The target was a bacterial pyruvate kinase, the enzyme of the last step of glycolysis, in a sequence that may cover only part of the protein. The site lay mainly on two helices and an adjoining loop, where many glutamates surround a few hydrophobic side chains.

Target sequence: MRKTKIVCTIGPASESSETLEKLIEAGMNVARLNFSHGSHEEHAGRIHLIREVAQQLNKPVGILLDTKGPEIVRIT

Starting binder, a nanobody of 118 residues: QVQLVEYGGGSVQAGGYLRLSCVASGSDNKIFYAGWYRQAPGKERELVASILSSGRTNYADSVKGRFTISRDNAKNTVYLQMNSLKPEDTAVYYCAAVFSNTNLLLYWGQGTQVTVSS

Computed backbone of the complex, before any changes:
């Protein structure tokens, strides 16, 4: 069965625990993480948490790691 | 400012029981996710049991039917009841938690030793 991809960026506006569970229950199936900030350990913790919550809700959720921000353009 | 402290570790004979507590302190944040993890010498840290704020639980196959995770929301405390303990359960047990409104950061306690002698 084909499913629509519903991608949500996990950040300050969506960082609450209630928001994560509600997003997955509402159909989020890809969680986009900003990998540019924080330690590798913090990010590994978030990945683990998302997988645990998704597993407990019996909902498949993919994880997209966003490792780069916008480039700075110099104007001479 | 957020702290997790484990209590209740110790030494018991095989077939015994222990109850671990994990007390969260800090501002008024509630626990969204809590888990008990363990690490035996020379092994990787593994999930033992977890609980969501909704009450949903998950257990490692090796502890199903013997261990029970629970929480007391009023005390911001998470428990692990460990029954029918085996020497293989010997490890340092860690509490880990995610609090509401904390950017989904997983916080770790310092760990408590559990030793099960045959």
């Amino acid at each position: 069965m084909r499913k629509t991809k519903i991608v949500c960026t996990i950040g300050p506006a969506s960082e609450s625990s209630e928001t994560l569970e509600k997003l997955i229950e509402a159909g989020m199936n890809v969680a986009r993480l900003n990998f540019s900030h924080g330690s590798h350990e913090e990010h590994a913790g978030r990945i683990h948490l998302i997988r645990e919550v998704a597993q407990q809700l019996n909902k498949p959720v993919g994880i997209l790691l966003d490792t780069k921000g916008p480039e700075i353009v110099r104007i001479t | 400012q957020v702290q997790l402290v484990e209590y209740g570790g110790g030494s018991v004979q095989a077939g015994g029981y222990l109850r671990l507590s994990c007390v969260a302190s800090g501002s008024d944040n509630k626990i969204f996710y809590a888990g008990w993890y363990r690490q035996a010498p020379g092994k990787e840290r593994e999930l033992v049991a977890s609980i969501l704020s909704s009450g949903r639980t998950n257990y490692a196959d090796s502890v199903k039917g013997r261990f029970t995770i629970s929480r007391d929301n009023a005390k911001n405390t998470v428990y692990l009841q460990m029954n029918s303990l085996k020497p293989e359960d010997t490890a340092v047990y860690y509490c880990a938690a995610v609090f509401s409104n904390t950017n989904l950061l997983l916080y770790w306690g310092q760990g408590t030793q559990v030793t099960v002698s045959s």

All structures and outcomes were computed, and none was measured by experiment. Every replacement was made in the binder, whose antigen-binding loops are called CDR1, CDR2 and CDR3.

The first variant changed phenylalanine 32 to histidine, leucine 52 to histidine, asparagine 103 to serine and leucine 105 to glutamine. In CDR1, Phe32 had rested against target Ser17, Glu21, Leu49 and Val53, and in CDR2, Leu52 against target Gln56. In CDR3, Asn103 had met target Glu15 and Arg46, and Leu105 target Glu42. Seemingly, predicted affinity was lower than that of the running best, the starting design. No reliable bound structure emerged to explain the loss.

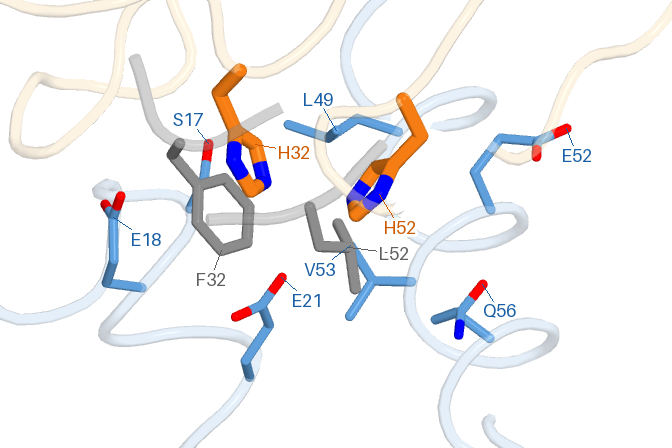
Phenylalanine 32 to histidine and leucine 52 to histidine, with old side chains gray, new ones orange and target residues, including Leu49 and Gln56, blue. Only one of the repeated predictions is pictured each time, with dashes for its possible hydrogen bonds; the text goes by what most predictions agree on, which may be fewer bonds.

The next variant changed phenylalanine 32 to leucine, asparagine 58 to serine and asparagine 103 to tyrosine. Asn58 in CDR2 had touched target Gln56. Of note, modelled binding went down. The binder's placement was uncertain, so no single replacement could be blamed.

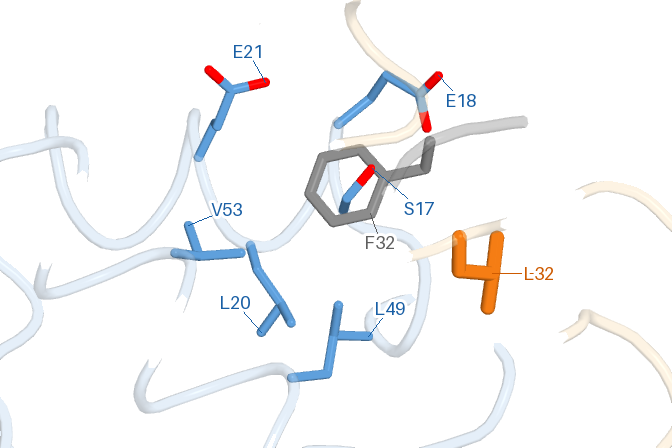
Phenylalanine 32 to leucine, beside target Ser17, Leu49 and Val53.

Within CDR3, serine 100 to arginine joined asparagine 103 to tyrosine and leucine 106 to threonine. Ser100 had grazed target Ser17, and Leu106 had covered target Gly45. This variant was expected to bind more weakly than the running best. Its contacts could not be assigned with confidence.

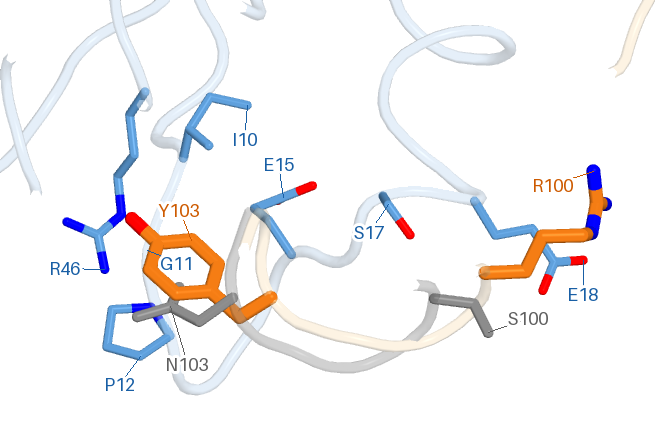
Asparagine 103 to tyrosine and serine 100 to arginine, near target Glu15, Ser17 and Arg46.

Another variant combined leucine 104 to isoleucine, leucine 105 to aspartate and leucine 106 to isoleucine. Leu104 had lain against target Glu15, Arg46 and Leu49. Following these replacements, the complex showed impaired predicted binding. Its geometry was unsettled, though an aspartate near target Glu42 might have been repelled.

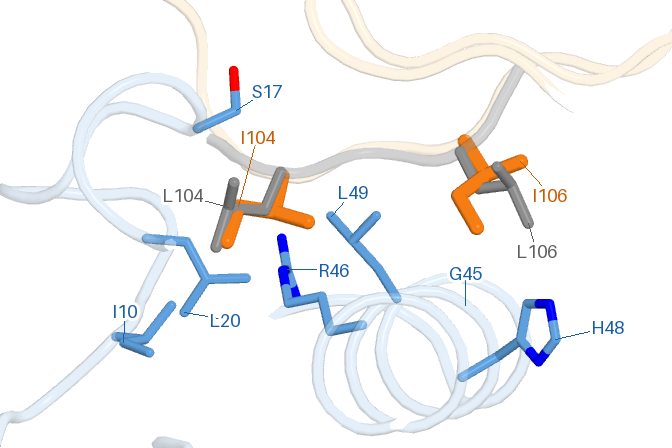
Leucines 104 and 106 to isoleucine, with target Gly45, Arg46, His48 and Leu49.

Phenylalanine 32 to methionine came with tyrosine 33 to aspartate and leucine 104 to isoleucine. Tyr33 in CDR1 had leaned on target Leu49 and Glu52. Computed affinity, with the running best as reference, decreased. No dependable arrangement was found, but aspartate would plausibly suit neither of those hydrophobic and acidic neighbours.

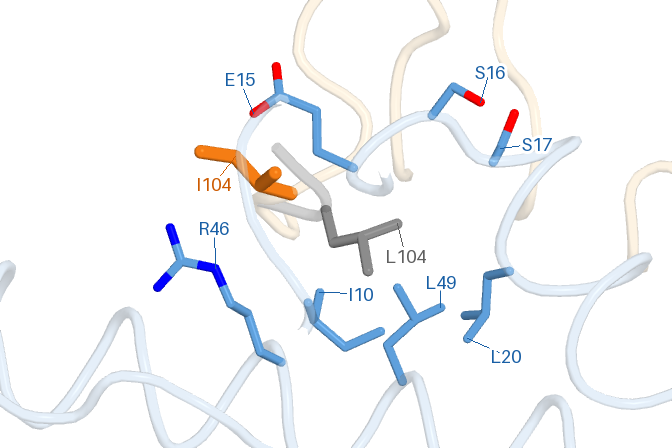
Leucine 104 to isoleucine, overlaid on the earlier design's pose, near target Glu15, Arg46 and Leu49.

Serine 50 to phenylalanine was tried with leucine 52 to isoleucine and leucine 104 to valine. Ser50 in CDR2 had hydrogen-bonded to target Glu52 and Gln56. What happened to modelled binding was that it went down. The binder could not be placed reliably, and losing the serine hydroxyl was only one possible cause.

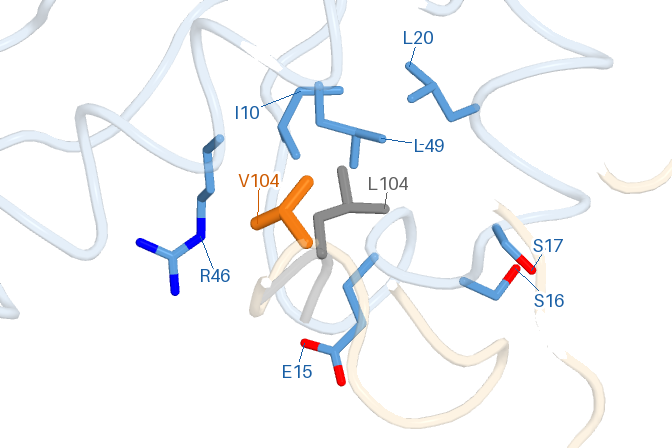
Leucine 104 to valine, overlaid on the earlier design's pose, near target Glu15, Arg46 and Leu49.

The next variant changed phenylalanine 32 to aspartate, serine 53 to arginine, valine 98 to isoleucine and leucine 105 to isoleucine. Ser53 in CDR2 had brushed target Glu21, and Val98 in CDR3 had touched target Leu49. Predicted affinity was higher, and this variant became the running best. Asp32 gave up the ring's hydrophobic contacts and hydrogen-bonded to target Ser17 through both side chain and backbone. Ile98 met target Gly45, and Ile105 target Glu41 and Glu42, while Asn103 shifted from target Glu15 and Arg46 to Glu42. A carboxylate suits the exposed backbone amides at a helix start, where target Ser17 sits, so Asp32 may have helped, although its effect was not isolated.

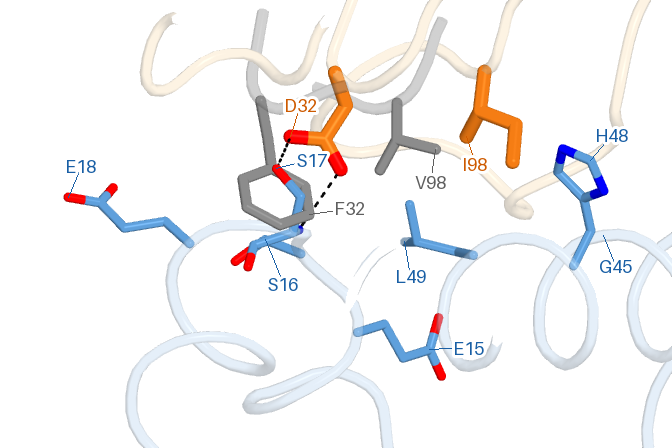
Phenylalanine 32 to aspartate and valine 98 to isoleucine, with target Ser17, Gly45 and Leu49.

Leucine 104 to lysine was made alone, at a position then touching target Glu15 and Arg46. On this replacement, computed binding went up, and the lysine was carried forward. Its partners were unchanged, so the contacts did not explain the gain. Lysine may have preserved the packing with its long chain while bringing positive charge to an acidic surface, though no salt bridge appeared.

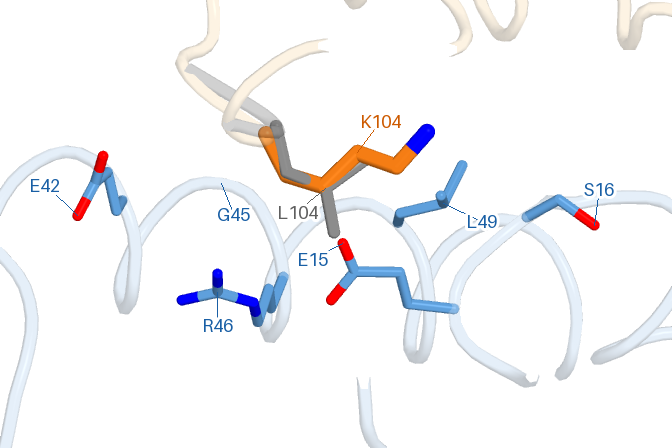
Leucine 104 to lysine, among target Glu15, Glu42 and Arg46.

Asparagine 103 to arginine was also made alone, where the asparagine had touched target Glu42. The variant was expected to bind about on par with the running best and was not kept. Arg103 held that contact and added a salt bridge to the same glutamate. The cost of desolvating the charges and ordering a flexible side chain may have cancelled the attraction.

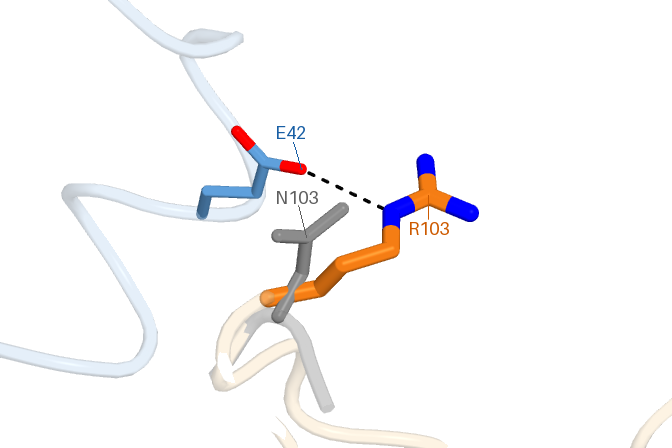
Asparagine 103 to arginine, beside target Glu42.

Lysine 30 to glycine was combined with arginine 53 to glycine and threonine 57 to asparagine. Lys30 in CDR1 had lacked a steady partner. In CDR2, Arg53 had skimmed target Ser17 and Glu18, and Thr57 target Gln56. Following these replacements, the complex showed improved predicted binding, and all were kept. Gly53 and Asn57 made backbone hydrogen bonds to target Ser17 and Gln56, respectively. Binder Asp32 and Leu52 gained contact with target Ser16 and Ser17, respectively, while Tyr33 lost a hydrogen bond to target His48. Removing a bulky, little-used side chain perhaps let CDR2 settle closer.

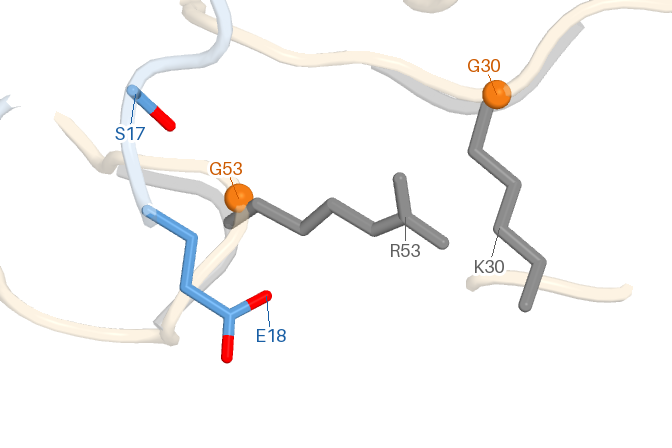
Arginine 53 to glycine and lysine 30 to glycine, with target Ser17 and Glu18.

Next came leucine 52 to threonine, serine 54 to lysine, isoleucine 98 to arginine and isoleucine 105 to methionine. Leu52 had spanned target Ser17, Glu21, Val53 and Gln56, Ser54 had hydrogen-bonded to target Glu21, and the isoleucines had lined target Glu41, Glu42 and Gly45. Computed affinity decreased sharply relative to the running best. No trustworthy structure showed why, but added positive charge was evidently no general remedy.

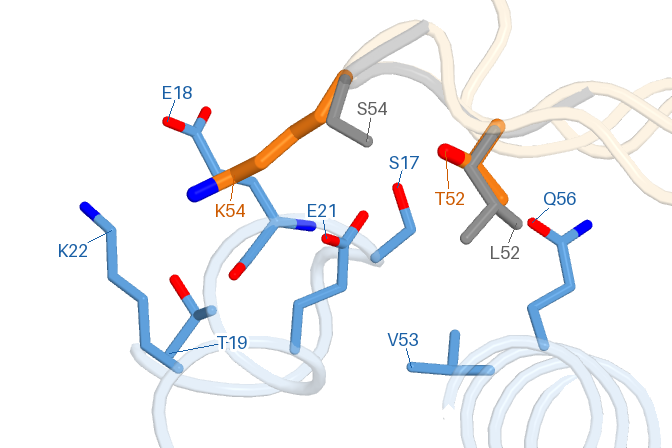
Leucine 52 to threonine and serine 54 to lysine, overlaid on the earlier design's pose, near target Glu21, Val53 and Gln56.

Aspartate 32 to phenylalanine and lysine 104 to leucine restored starting residues, alongside asparagine 103 to aspartate and leucine 106 to proline. Asp32 had held target Ser17, and Leu106 by then lay against target His48. What happened to modelled binding was that it fell steeply. The bound geometry was unresolved, although phenylalanine could not supply the carboxylate's hydrogen bonds and proline might have distorted CDR3.

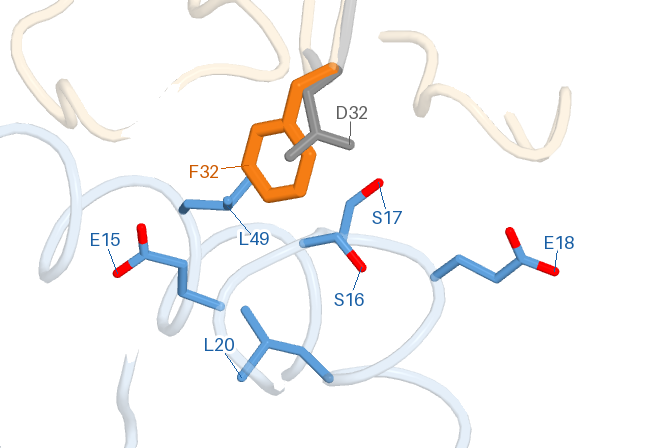
Aspartate 32 to phenylalanine, overlaid on the earlier design's pose, near target Ser16, Ser17 and Leu49.

Aspartate 32 to isoleucine, leucine 52 to aspartate and leucine 106 to arginine altered residues that had touched target Ser17, Val53 and His48, respectively. Seemingly, predicted affinity was far lower than that of the running best. No convincing complex emerged, but each replacement reversed the polarity of an interface position, and any could have contributed.

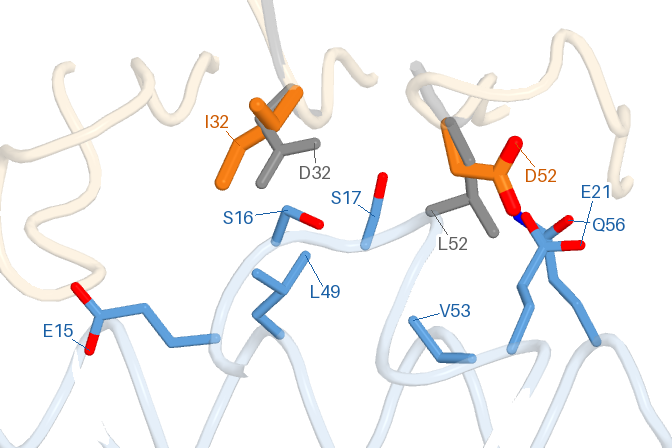
Aspartate 32 to isoleucine and leucine 52 to aspartate, overlaid on the earlier design's pose, near target Ser17, Glu21 and Val53.

Tyrosine 33 to leucine accompanied threonine 102 to arginine and asparagine 103 to arginine. Tyr33 had contacted target His48, Leu49 and Glu52. In CDR3, Thr102 had scarcely reached target Glu15, and Asn103 had touched target Glu42. Of note, computed binding went up, and the variant became the running best. Leu33 kept contact with target Leu49 and Glu52. Arg102 lay on target Pro12, formed a salt bridge with target Glu15 and made a backbone hydrogen bond to target Arg46, despite their like charges. Arg103 paired with target Glu42. Binder Ile98 and Lys104 reached target Leu49, while Gly53 lost its hydrogen bond. Since Arg103 alone had been neutral, the gain probably involved Arg102, Leu33 or the combination.

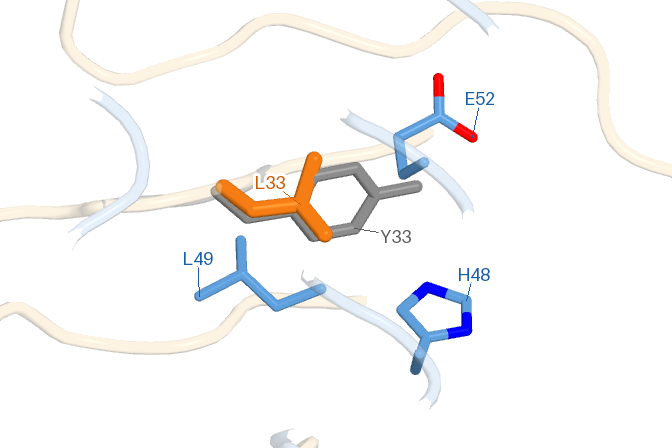
Tyrosine 33 to leucine, beside target His48, Leu49 and Glu52.

Another variant changed leucine 52 to lysine, arginine 56 to leucine, arginine 103 to glutamate and leucine 106 to glycine. Arg56 in CDR2 had formed salt bridges with target Glu21 and Glu25, as Arg103 had with target Glu42. The variant was expected to bind far more weakly than the running best. Its placement was unreliable, but removing both arginines and both leucines plausibly cost charge pairing and packing together.

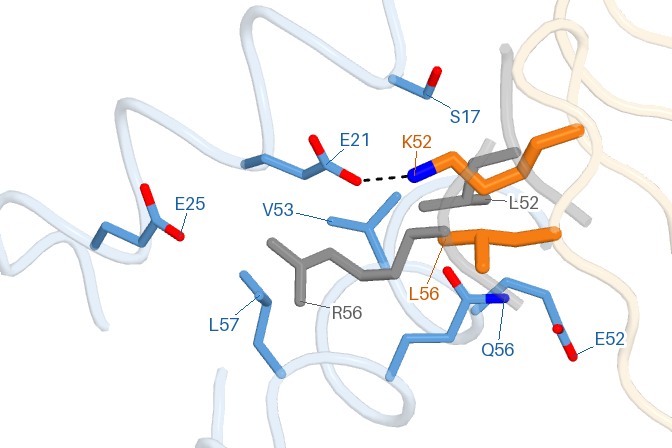
Leucine 52 to lysine and arginine 56 to leucine, with target Glu21, Glu25 and Gln56.

Asparagine 57 to threonine, arginine 103 to asparagine and lysine 104 to leucine restored starting residues. Asn57 had bonded to target Gln56 and Arg103 to target Glu42, while Lys104 had touched target Glu15, Arg46 and Leu49. Following these replacements, the complex showed greatly impaired predicted binding. Thr57 lost the backbone hydrogen bond and Asn103 the salt bridge. Neither Leu104 nor Ile98 held target Leu49, and Arg102 lost its bond to target Arg46. The loss agreed with the earlier benefit of Lys104, though the other replacements may have shared in it.

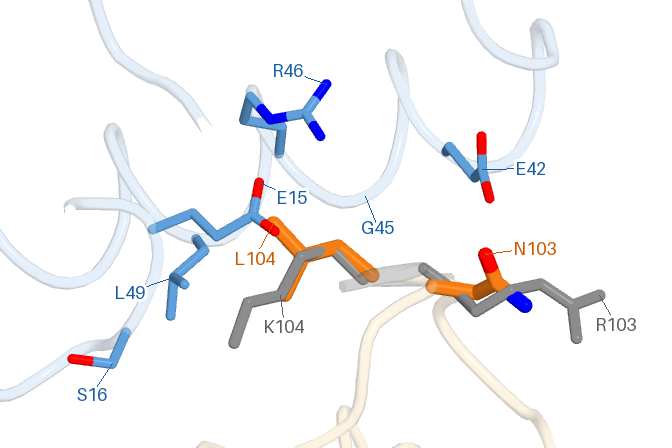
Lysine 104 to leucine and arginine 103 to asparagine, with target Glu15, Glu42, Arg46 and Leu49.

Arginine 102 to histidine, arginine 103 to tyrosine and lysine 104 to aspartate changed the stretch that had faced target Glu15, Glu42 and Arg46. Computed affinity, against the running best, decreased greatly. His102 had no stable partner, and the arginines' salt bridges were gone. Tyr103 moved onto target Glu15, Ser16 and Leu49, and the backbones of Tyr103 and Asp104 bonded to those of target Arg46 and Gly45. These new contacts apparently could not make up for the lost positive charge.

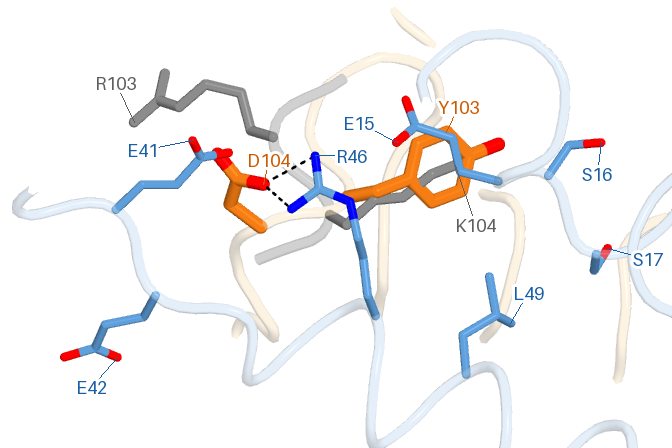
Lysine 104 to aspartate and arginine 103 to tyrosine, with target Glu15, Glu42, Arg46 and Leu49.

Aspartate 32 to lysine was tried with glycine 53 to histidine and asparagine 57 to histidine. Asp32 had bonded to target Ser17, which Gly53 only grazed, and Asn57 to target Gln56. What happened to modelled binding was that it dropped sharply. Lys32 touched target Ser17 without hydrogen bonds, and the histidines made only glancing contacts. Binder Ser54 lost its bond to target Glu21, and Arg56 its bridge to target Glu25, suggesting that CDR2 had loosened along with CDR1.

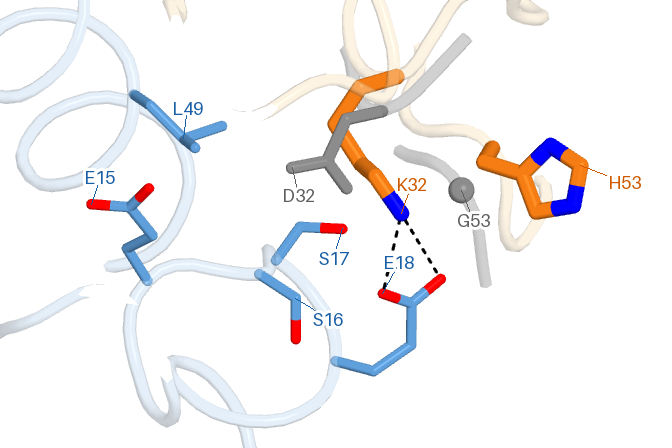
Aspartate 32 to lysine and glycine 53 to histidine, near target Ser16, Ser17 and Glu18.

Leucine 33 to alanine was combined with leucine 52 to phenylalanine and asparagine 58 to serine. Leu33 had touched target Leu49 and Glu52, Leu52 target Glu21, Val53 and Gln56, and Asn58 target Gln56. Seemingly, predicted affinity was lower than that of the running best. Ala33 hardly reached target Leu49, Phe52 traded target Glu21 for Ser17 and Glu52, and Ser58 kept its partner. Binder Ser50 lost its hydrogen bond to target Gln56. Lost packing at position 33 or a shift around the larger ring may have been responsible.

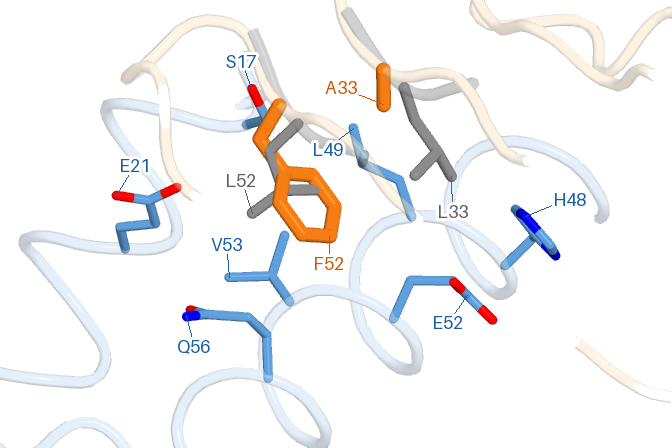
Leucine 52 to phenylalanine and leucine 33 to alanine, with target Leu49, Glu52, Val53 and Gln56.

The best design overall was the variant that introduced Leu33, Arg102 and Arg103, having inherited Gly30, Asp32, Gly53, Asn57, Ile98, Lys104 and Ile105. Its predicted binding was far better than that of the start, and its interface was modelled with moderate confidence.

Final sequence: QVQLVEYGGGSVQAGGYLRLSCVASGSDNGIDLAGWYRQAPGKERELVASILGSGRNNYADSVKGRFTISRDNAKNTVYLQMNSLKPEDTAVYYCAAIFSNRRKILYWGQGTQVTVSS

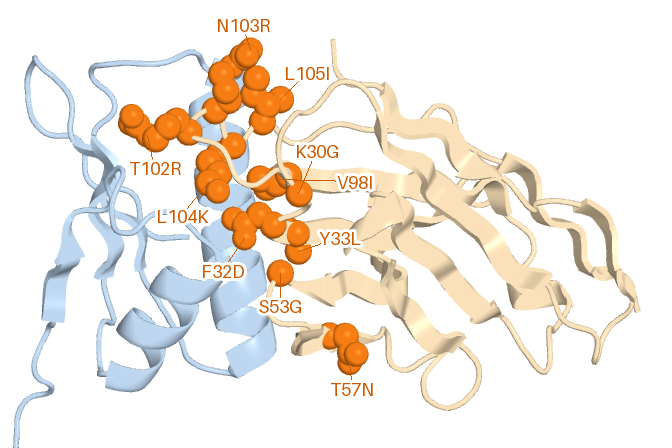
The final complex, with the target pale blue, the binder pale orange and side chains that differ from the start as orange spheres.

The predictions favored a basic stretch at binder positions 102 to 104, facing target Glu15 and Glu42. Only Lys104 was shown to help alone, and the salt bridge of Arg103 brought no clear gain by itself. The other preferences were inferred from grouped replacements. They included aspartate at binder position 32 to hydrogen-bond with target Ser17, and aliphatic side chains at 33, 52, 98, 105 and 106 to cover the helices, notably around target Leu49 and Val53. In CDR2, the favored design had glycine at 53, serines at 50 and 54 for hydrogen bonds, Arg56 against target Glu21 and Glu25, and Asn57 beside target Gln56. The predictions disfavored variants that put acidic residues at binder positions 103 to 105, gave up Asp32 or Lys104, or replaced Leu52 or Leu106, even with a positive side chain.